# Nanobody substitutions against Endonuclease III

The target, Endonuclease III: MFADELISCLREMYPGGYSHTCRDPFYMLVSTVLSQRTRDEVTIPATKRLFAVYDTPRKMAEADAEDIQALIRDVGFYRVKARRIVEISRIILQDYGGVVPNSMEELLRLPGVGRKTANCVLGYAYEQDVIAVDTHVHRISNRLGLVKTSGPDETEKELEKVVPKDAWKDVNGLMVLFGQSICRPTSPRCEECRLKAICPRIL

The starting nanobody, numbered sequentially rather than by an antibody scheme: QLQLVESGGGLVQAGGSLRLSCTASGSVPPDGWFRQGPGKEREFVANIDETYGSIYYVDSVKGRFTISRDNAKNTLYLQMNSLKSEDTAVYYCAAFEIEDPDLTFHWGKGTRVTVSS

Predicted complex (target, then binder):
């Protein structure tokens, strides 16, 4: 099956997988919010230093936003993001007993949390069967002809129809790595692509 | 089992320099320096990402301190120049570890830096 062959190839290209996830749902939630419109090279170390100081919803909710800003100043939109993660943390503390919600509906009520962020929390931290669709997953899935969609929400639904469920957990991480190295947004490296034999190159 | 061993602290005159070292005994490399001044909470100083090499400094040390790493020795360094009395603190090395299901910061025992005026 085409999706099986694709996922198997990506696993061989990236045998270590995407290593910047964890099972702490609060870490995943904050990390993913910080990653919005910001590269991993900035987001990953910024999240680590933030959590060295504020590692719980309570600590984050009680933090001065300027102190958070000082730890994440290199992150895109850091002033808005600092305010947002304090606000998210207050809601988690007050309305969810300090535990990050584990449903799409509740996660979407958090300020600045869309489906991609929610699916990252549900998939990586809570190990639910979901596919987190970011710009890499959306672009690559369409370029490979795996789906024919106009937006990430549609791509999420269509990927669930064609990707075997036991591979859903791997889609986001593998396609992020693939999209950063080979199937880039601009100037994709199709000559170097190990998928070229099965890729229709719908650019 | 991760163990972090700091060294290089001491007494120095204002304007002087010190170089701190932190050697890790495990697979998780150290990636950050923190400090705790008298009567203060521990604060961030600098970090360097193991994967990307991205470097970040707190504003108060930018231009005076340099963080670096020797991957072969699994050692993190902090070169501290133009030291000021407000740099007096116990300096801690840190490593961030994600192990299923835990999220852990590992801390060294610290090395004392005293800057005399």
């Amino acid at each position: 099956m085409f999706a099986d062959e694709l996922i198997s190839c990506l696993r061989e290209m990236y045998p270590g997988g995407y290593s910047h996830t964890c099972r702490d749902p609060f870490y995943m939630l904050v990390s993913t919010v910080l990653s919005q419109r910001t590269r991993d090279e900035v987001t990953i170390p910024a999240t680590k230093r933030l959590f060295a100081v504020y590692d719980t919803p309570r600590k984050m909710a009680e933090a001065d936003a300027e102190d958070i800003q000082a730890l994440i100043r290199d992150v895109g939109f850091y002033r808005v993001k600092a305010r947002r993660i304090v606000e998210i943390s207050r809601i988690i503390l007050q309305d969810y007993g300090g535990v990050v919600p584990n449903s799409m509906e509740e996660l979407l009520r958090l300020p600045g949390v869309g489906r991609k962020t929610a699916n990252c929390v549900l998939g990586y931290a809570y190990e639910q069967d979901v596919i987190a669709v970011d710009t890499h997953v959306h672009r690559i899935s369409n370029r490979l002809g795996l789906v024919k969609t106009s937006g990430p929400d549609e791509t999420e639904k269509e990927l669930e129809k064609v990707v075997p469920k036991d591979a859903w957990k791997d889609v986001n991480g593998l396609m992020v790595l693939f999209g950063q190295s080979i199937c880039r947004p601009t100037s994709p490296r199709c000559e170097e692509c190990r998928l070229k034999a099965i890729c229709p190159r719908i650019l | 089992q991760l163990q972090l061993v700091e060294s290089g602290g001491g007494l120095v005159q204002a304007g002087g320099s010190l170089r701190l070292s932190c050697t890790a005994s495990g697979s998780v490399p150290p990636d950050g320096w923190f400090r705790q001044g008298p009567g203060k909470e521990r604060e961030f100083v600098a970090n360097i990402d193991e994967t990307y090499g991205s470097i970040y400094y707190v504003d108060s040390v930018k231009g005076r301190f340099t963080i670096s790493r020797d991957n072969a020795k699994n050692t993190l360094y902090l070169q501290m120049n133009s030291l000021k009395s407000e740099d007096t603190a116990v300096y801690y090395c840190a490593a961030f570890e994600i192990e299923d299901p835990d999220l852990t910061f590992h801390w060294g025992k610290g090395t004392r830096v005293t800057v005399s005026s």

All structures and binding effects described here are computed predictions, not measurements.

## Step 1: p.Asp100Pro

Should p.Asp100Pro be adopted, the target is predicted to be held more tightly. Binder Asp100 lies against target Arg23 and forms a salt bridge with it, whereas proline finds no lasting partner. Binder Asn47 also loses its hydrogen bond to target Arg49, so the contacts do not explain the gain. This variant becomes the parent, the design on which the next step builds.

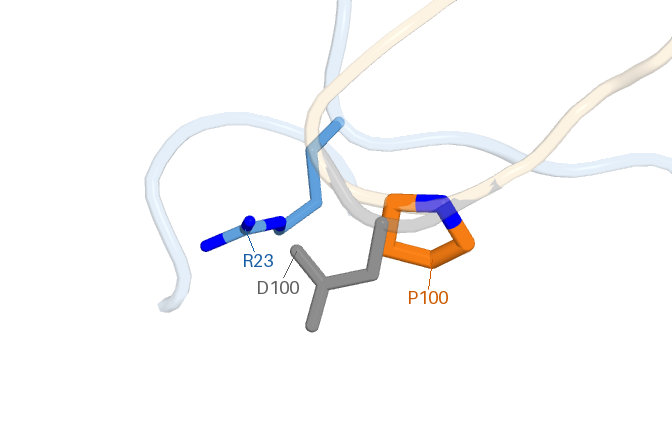
p.Asp100Pro beside target Arg23, with the old side chain gray, the new one orange and the target blue. Each close-up shows one of several predicted models, with close polar atoms joined by dashes; the text follows the consensus of the predictions, so the two can differ.

## Step 2: p.Pro100Gly/p.Pro101Gly

Grafting p.Pro100Gly/p.Pro101Gly onto the parent improves its modelled grip. Of the two prolines, only Pro101 grazes target Arg23, but both glycines hydrogen-bond to it through their backbones. Binder Asp102 gains a salt bridge to the same arginine, and binder Asn47 recovers its bond to target Arg49. A more flexible loop probably settles around Arg23 more easily. Both substitutions are carried forward.

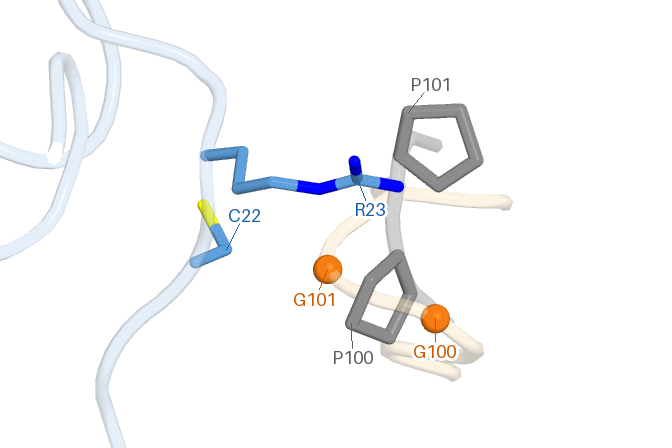
p.Pro100Gly/p.Pro101Gly near target Cys22 and Arg23, with the old binder superposed on the new pose.

## Step 3: p.Asp49Val

With p.Asp49Val, the nanobody is expected to rank below the parent as a binder. Either side chain rests on target Pro45, so the contacts show no clear cause. The carboxylate may be useful near target Lys48, with which it pairs in the starting model. Asp49 stays.

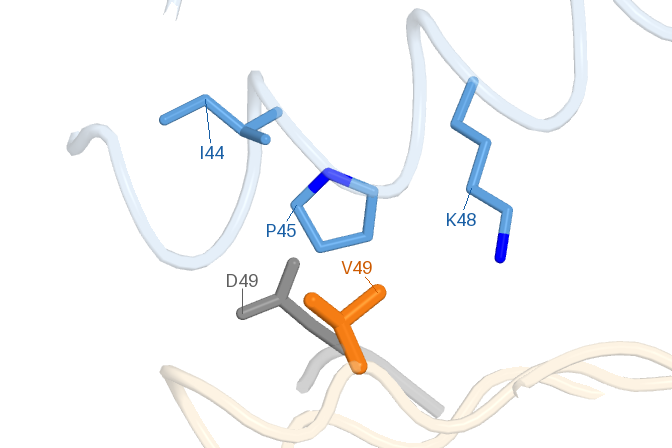
p.Asp49Val with target Ile44, Pro45 and Lys48.

## Step 4: p.Tyr56Trp

Should p.Tyr56Trp be adopted, the predicted hold on the target is far weaker. Binder Tyr56 nestles among target Arg49, Leu71, Arg73 and Asp74 and hydrogen-bonds to the backbone of Ala70 and Arg73. Tryptophan loses both bonds and the Leu71 contact, presumably because the larger ring fits differently and has no hydroxyl. The parent keeps its tyrosine.

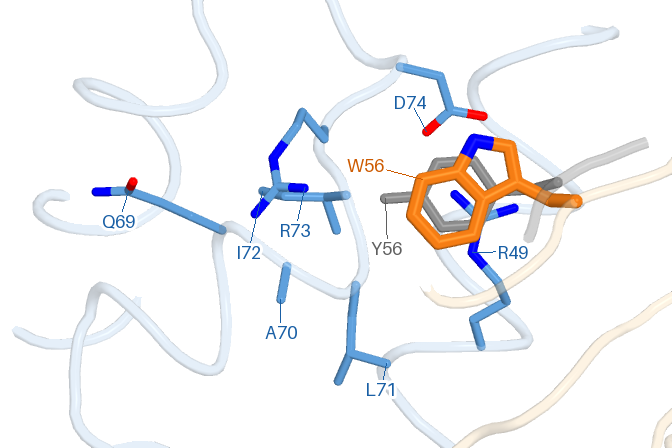
p.Tyr56Trp with target Arg49 and the stretch from Gln69 to Asp74.

## Step 5: p.Gly101Leu

Introducing p.Gly101Leu into the parent loosens its computed grip. Leucine keeps the backbone hydrogen bond to target Arg23 and adds packing against Cys22 and Arg23, while binder Asp102 loses its salt bridge. The added contact does not pay, perhaps because the loop prefers glycine's conformational freedom. Gly101 is retained.

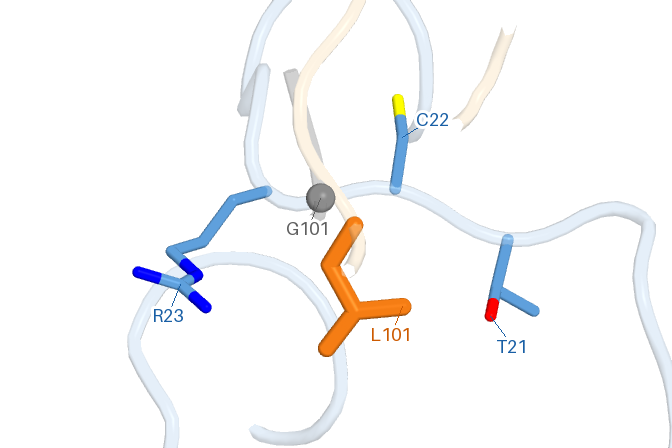
p.Gly101Leu beside target Thr21, Cys22 and Arg23.

## Step 6: p.Phe96Ala/p.Phe105Met

With p.Phe96Ala/p.Phe105Met, predicted binding falls far below the parent's. Alanine still touches target Lys48, as Phe96 does, but methionine keeps only Ala52 of the target Phe51 and Ala52 pair that Phe105 covers, and the pose shifts. The rings may help seat the nanobody, although their separate contributions cannot be read here. Neither substitution is kept.

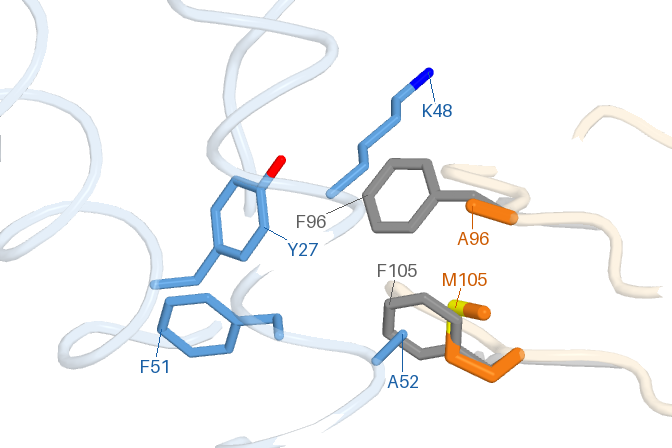
p.Phe96Ala/p.Phe105Met with target Tyr27, Lys48, Phe51 and Ala52.

## Step 7: p.Asn47Met/p.Ile98Glu

Should p.Asn47Met/p.Ile98Glu be adopted, the target is expected to be held more weakly. Methionine replaces Asn47's hydrogen bonds to target Arg49 and the Pro45 backbone with simple packing. Glutamate trades Ile98's contact with target Cys22 for a salt bridge to Lys48. Elsewhere, binder Tyr52 reaches target Pro45, and binder Ser54 loses its bond to the target Glu41 backbone. The new contacts apparently fail to repay the losses, and the parent stands.

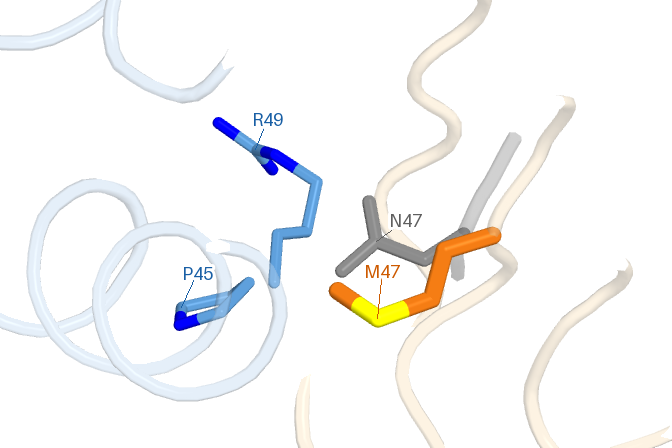
p.Asn47Met with target Pro45 and Arg49.

## Step 8: p.Gly100Tyr/p.Gly101Tyr

Grafting p.Gly100Tyr/p.Gly101Tyr onto the parent loosens its predicted grip. Binder Tyr101 keeps the backbone bond to target Arg23 and spreads over Thr21, Cys22 and Arg23, but binder Tyr100 loses its bond and only brushes the arginine. Backbone placement seems to matter more here than covered surface. Both glycines remain.

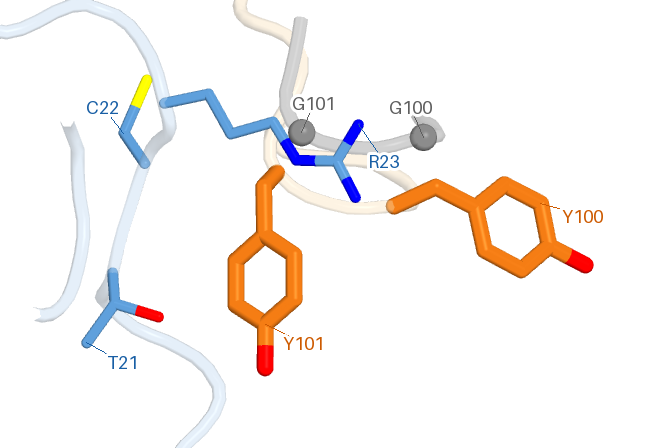
p.Gly100Tyr/p.Gly101Tyr beside target Thr21, Cys22 and Arg23.

## Step 9: p.Tyr52Ala

With p.Tyr52Ala, the nanobody ranks below the parent in modelled binding. The tyrosine lies across Asp40, Glu41 and Ile44 on a target helix, while alanine scarcely reaches Glu41. Binder Ser54 also loses its bond to the Glu41 backbone, suggesting that the ring steadies its own loop. Tyr52 is kept.

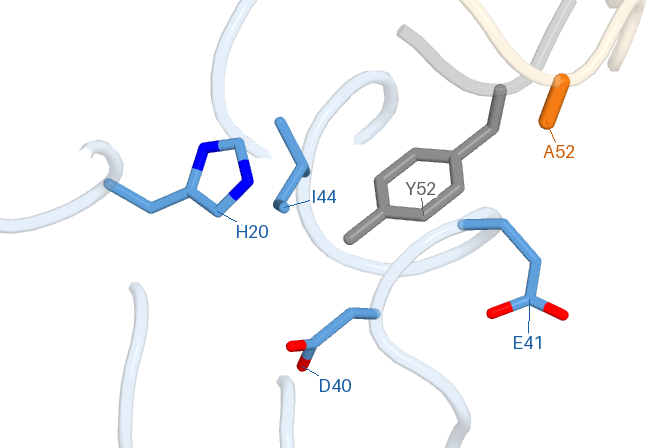
p.Tyr52Ala with target His20, Asp40, Glu41 and Ile44.

## Step 10: p.Asp102Thr

Should p.Asp102Thr be adopted, the computed hold on the target tightens. Threonine gives up the salt bridge to target Arg23 and makes no stable contact of its own, but binder Glu50 now pairs with target Lys48. The benefit may therefore be indirect, through a small readjustment of the interface. This variant becomes the parent.

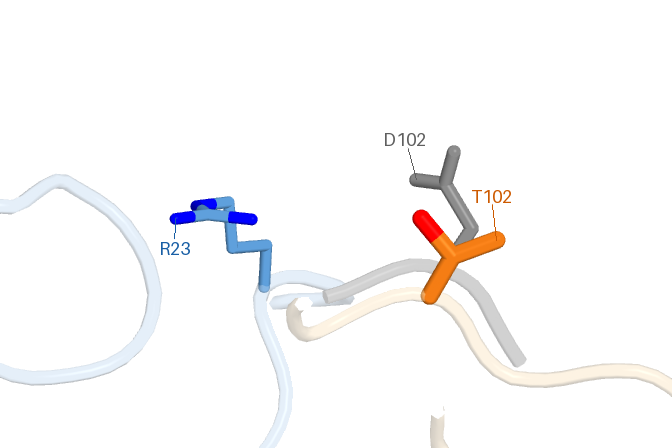
p.Asp102Thr near target Arg23.

## Step 11: p.Phe96Leu

Placing p.Phe96Leu in the parent leaves its predicted grip about the same. Leucine leans on target Lys48 as phenylalanine does, so aromaticity looks dispensable here. Binder Asn47 gains a hydrogen bond to the target Pro45 backbone, while binder Tyr52 loses one that it makes to target His20 in the parent. Phe96 stays.

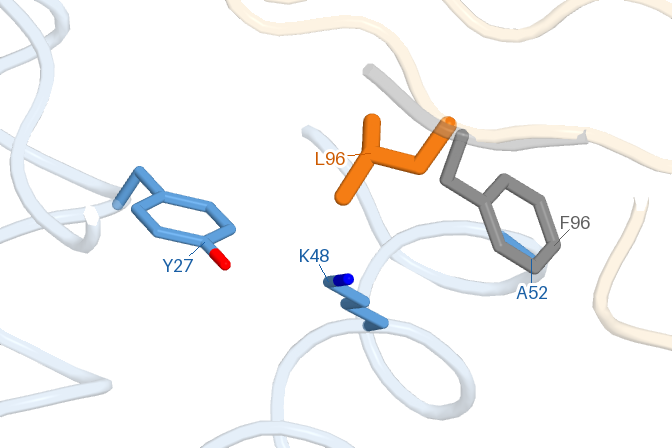
p.Phe96Leu with target Tyr27, Lys48 and Ala52.

## Step 12: p.Glu50Trp/p.Tyr52Val

With p.Glu50Trp/p.Tyr52Val, the nanobody is expected to bind less well than the parent. Tryptophan forfeits the salt bridge to target Lys48 without finding a steady replacement. Valine retains target Glu41 but loses Asp40, Ile44 and the His20 hydrogen bond. Binder Asp49 and Ser54 also lose their respective polar links to Lys48 and Glu41. The cost cannot be assigned to either substitution, and both are dropped.

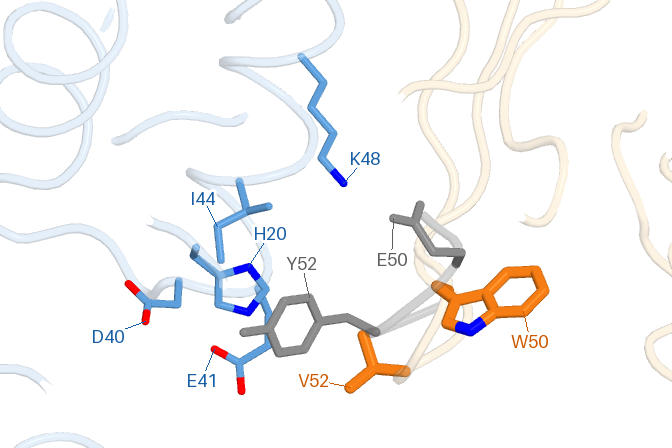
p.Glu50Trp/p.Tyr52Val with target His20, Asp40, Glu41, Ile44 and Lys48.

## Step 13: p.Thr51Ser

Should p.Thr51Ser be adopted, the target is predicted to be held about equally tightly. Both side chains merely skim target His20, so threonine's methyl group probably contributes little. The parent is unchanged.

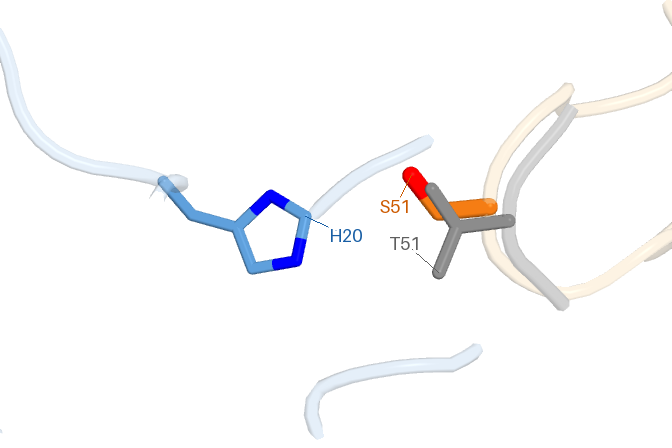
p.Thr51Ser beside target His20.

## Step 14: p.Thr51Arg

Grafting p.Thr51Arg onto the parent leaves its modelled grip essentially unchanged. Arginine reaches further than threonine, lying against target His20 and hydrogen-bonding to both Ser19 and His20. However, the bridge from binder Glu50 to target Lys48 disappears, and the effects may cancel. Thr51 remains.

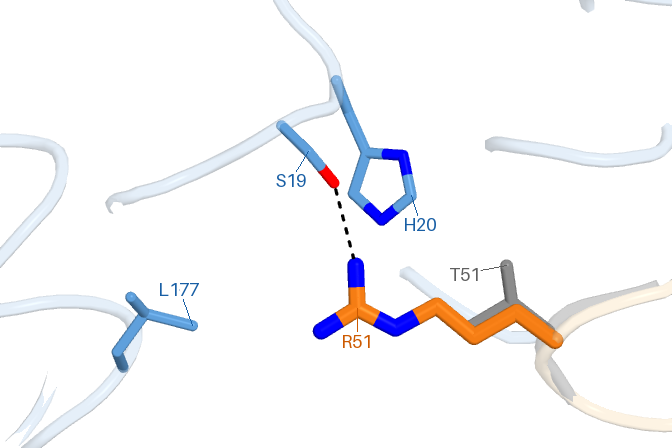
p.Thr51Arg with target Ser19, His20 and Leu177.

## Step 15: p.Tyr56Ile

With p.Tyr56Ile, the nanobody ranks far below the parent in predicted affinity. Of tyrosine's target partners only Asp74 remains, and both backbone hydrogen bonds vanish. Binder Glu50 and Ile98 also let go of target Lys48 and Cys22, respectively. Hydrophobicity seems no substitute for the reach and hydroxyl of tyrosine, which stays.

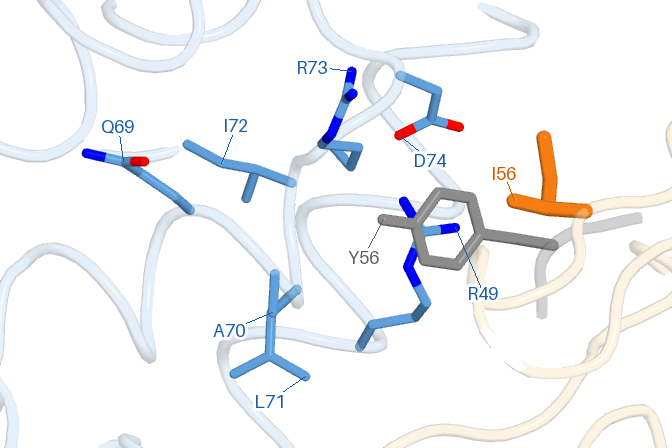
p.Tyr56Ile with target Arg49 and Gln69 through Asp74.

## Step 16: p.Ser54Asn/p.Tyr56Asp

Should p.Ser54Asn/p.Tyr56Asp be adopted, the target is expected to be held much more weakly. Asparagine preserves serine's bond to the target Glu41 backbone. Aspartate forms a salt bridge with target Arg49, but abandons tyrosine's other partners and sits near the like charge of target Asp74. Binder Glu50 loses its salt bridge and Tyr52 its hydrogen bond. The other Tyr56 variants point to position 56 as the likelier cause, though this step does not isolate it. The parent stands.

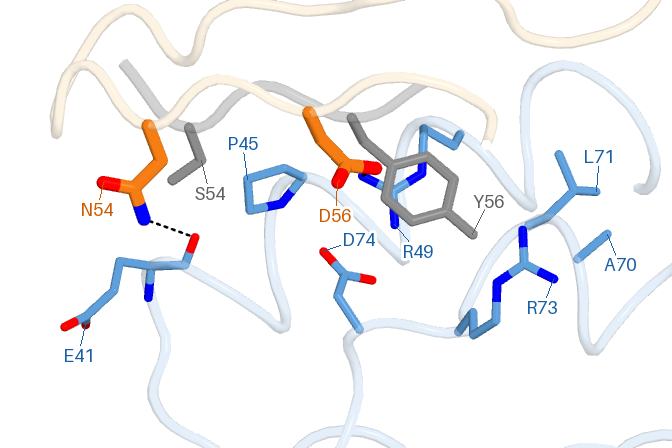
p.Ser54Asn/p.Tyr56Asp among target residues including Glu41, Arg49, Ala70, Arg73 and Asp74.

## Step 17: p.Gly101Glu

Introducing p.Gly101Glu into the parent loosens its computed grip. Glutamate might seem a natural partner for target Arg23, yet it only rests against it. The backbone bonds from binder positions 100 and 101 both go, as does the Glu50 bridge to target Lys48. A side chain here plausibly disturbs the loop's fit, and glycine is kept.

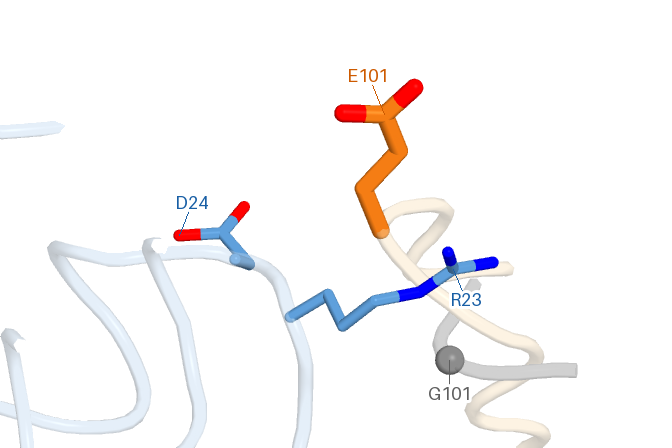
p.Gly101Glu near target Arg23 and Asp24, with the old binder superposed on the new pose.

## Step 18: p.Ile98Val

With p.Ile98Val, the nanobody is predicted to rank alongside the parent as a binder. Both branched side chains touch target Cys22, so isoleucine's extra carbon appears unnecessary. The substitution is not carried forward.

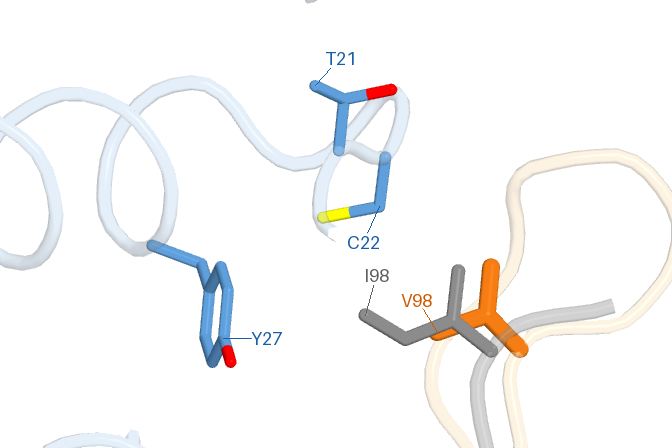
p.Ile98Val with target Thr21, Cys22 and Tyr27.

## The final design and the target's preferences

The best design of the series carries p.Asp100Gly/p.Pro101Gly/p.Asp102Thr. It ranks far above the start in predicted binding, and its interface is modelled with confidence.

Its sequence: QLQLVESGGGLVQAGGSLRLSCTASGSVPPDGWFRQGPGKEREFVANIDETYGSIYYVDSVKGRFTISRDNAKNTLYLQMNSLKSEDTAVYYCAAFEIEGGTLTFHWGKGTRVTVSS

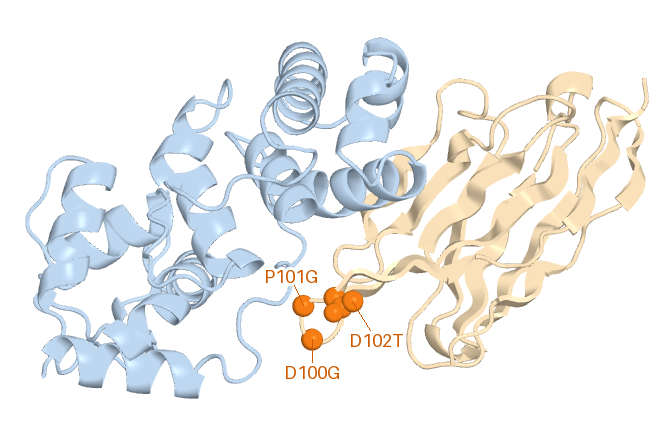
The final complex, with the target pale blue, the binder pale orange and the side chains that differ from the start as orange spheres.

Above all, the predictions favor tyrosine at binder position 56, where it packs between target Arg49 and the Leu71 to Asp74 segment and hydrogen-bonds to the target backbone. Every variant lacking it fares far worse. They also favor a large side chain, here tyrosine, at 52 over target Asp40, Glu41 and Ile44, and aspartate at 49 near target Lys48. Support for binder Asn47, Glu50 and Phe105 is less direct, since each is changed only in a pair.

Beside target Arg23, the predictions favor glycines at binder positions 100 and 101, bonding through the backbone, followed by threonine rather than aspartate. There is more latitude elsewhere: phenylalanine or leucine at 96, isoleucine or valine at 98, and threonine, serine or arginine at 51.

The models argue against shrinking binder Tyr52, removing the rings at 96 and 105 together, or putting bulky or acidic side chains at 100 and 101. On this surface, an added salt bridge or packing contact is not by itself a sign of tighter predicted binding.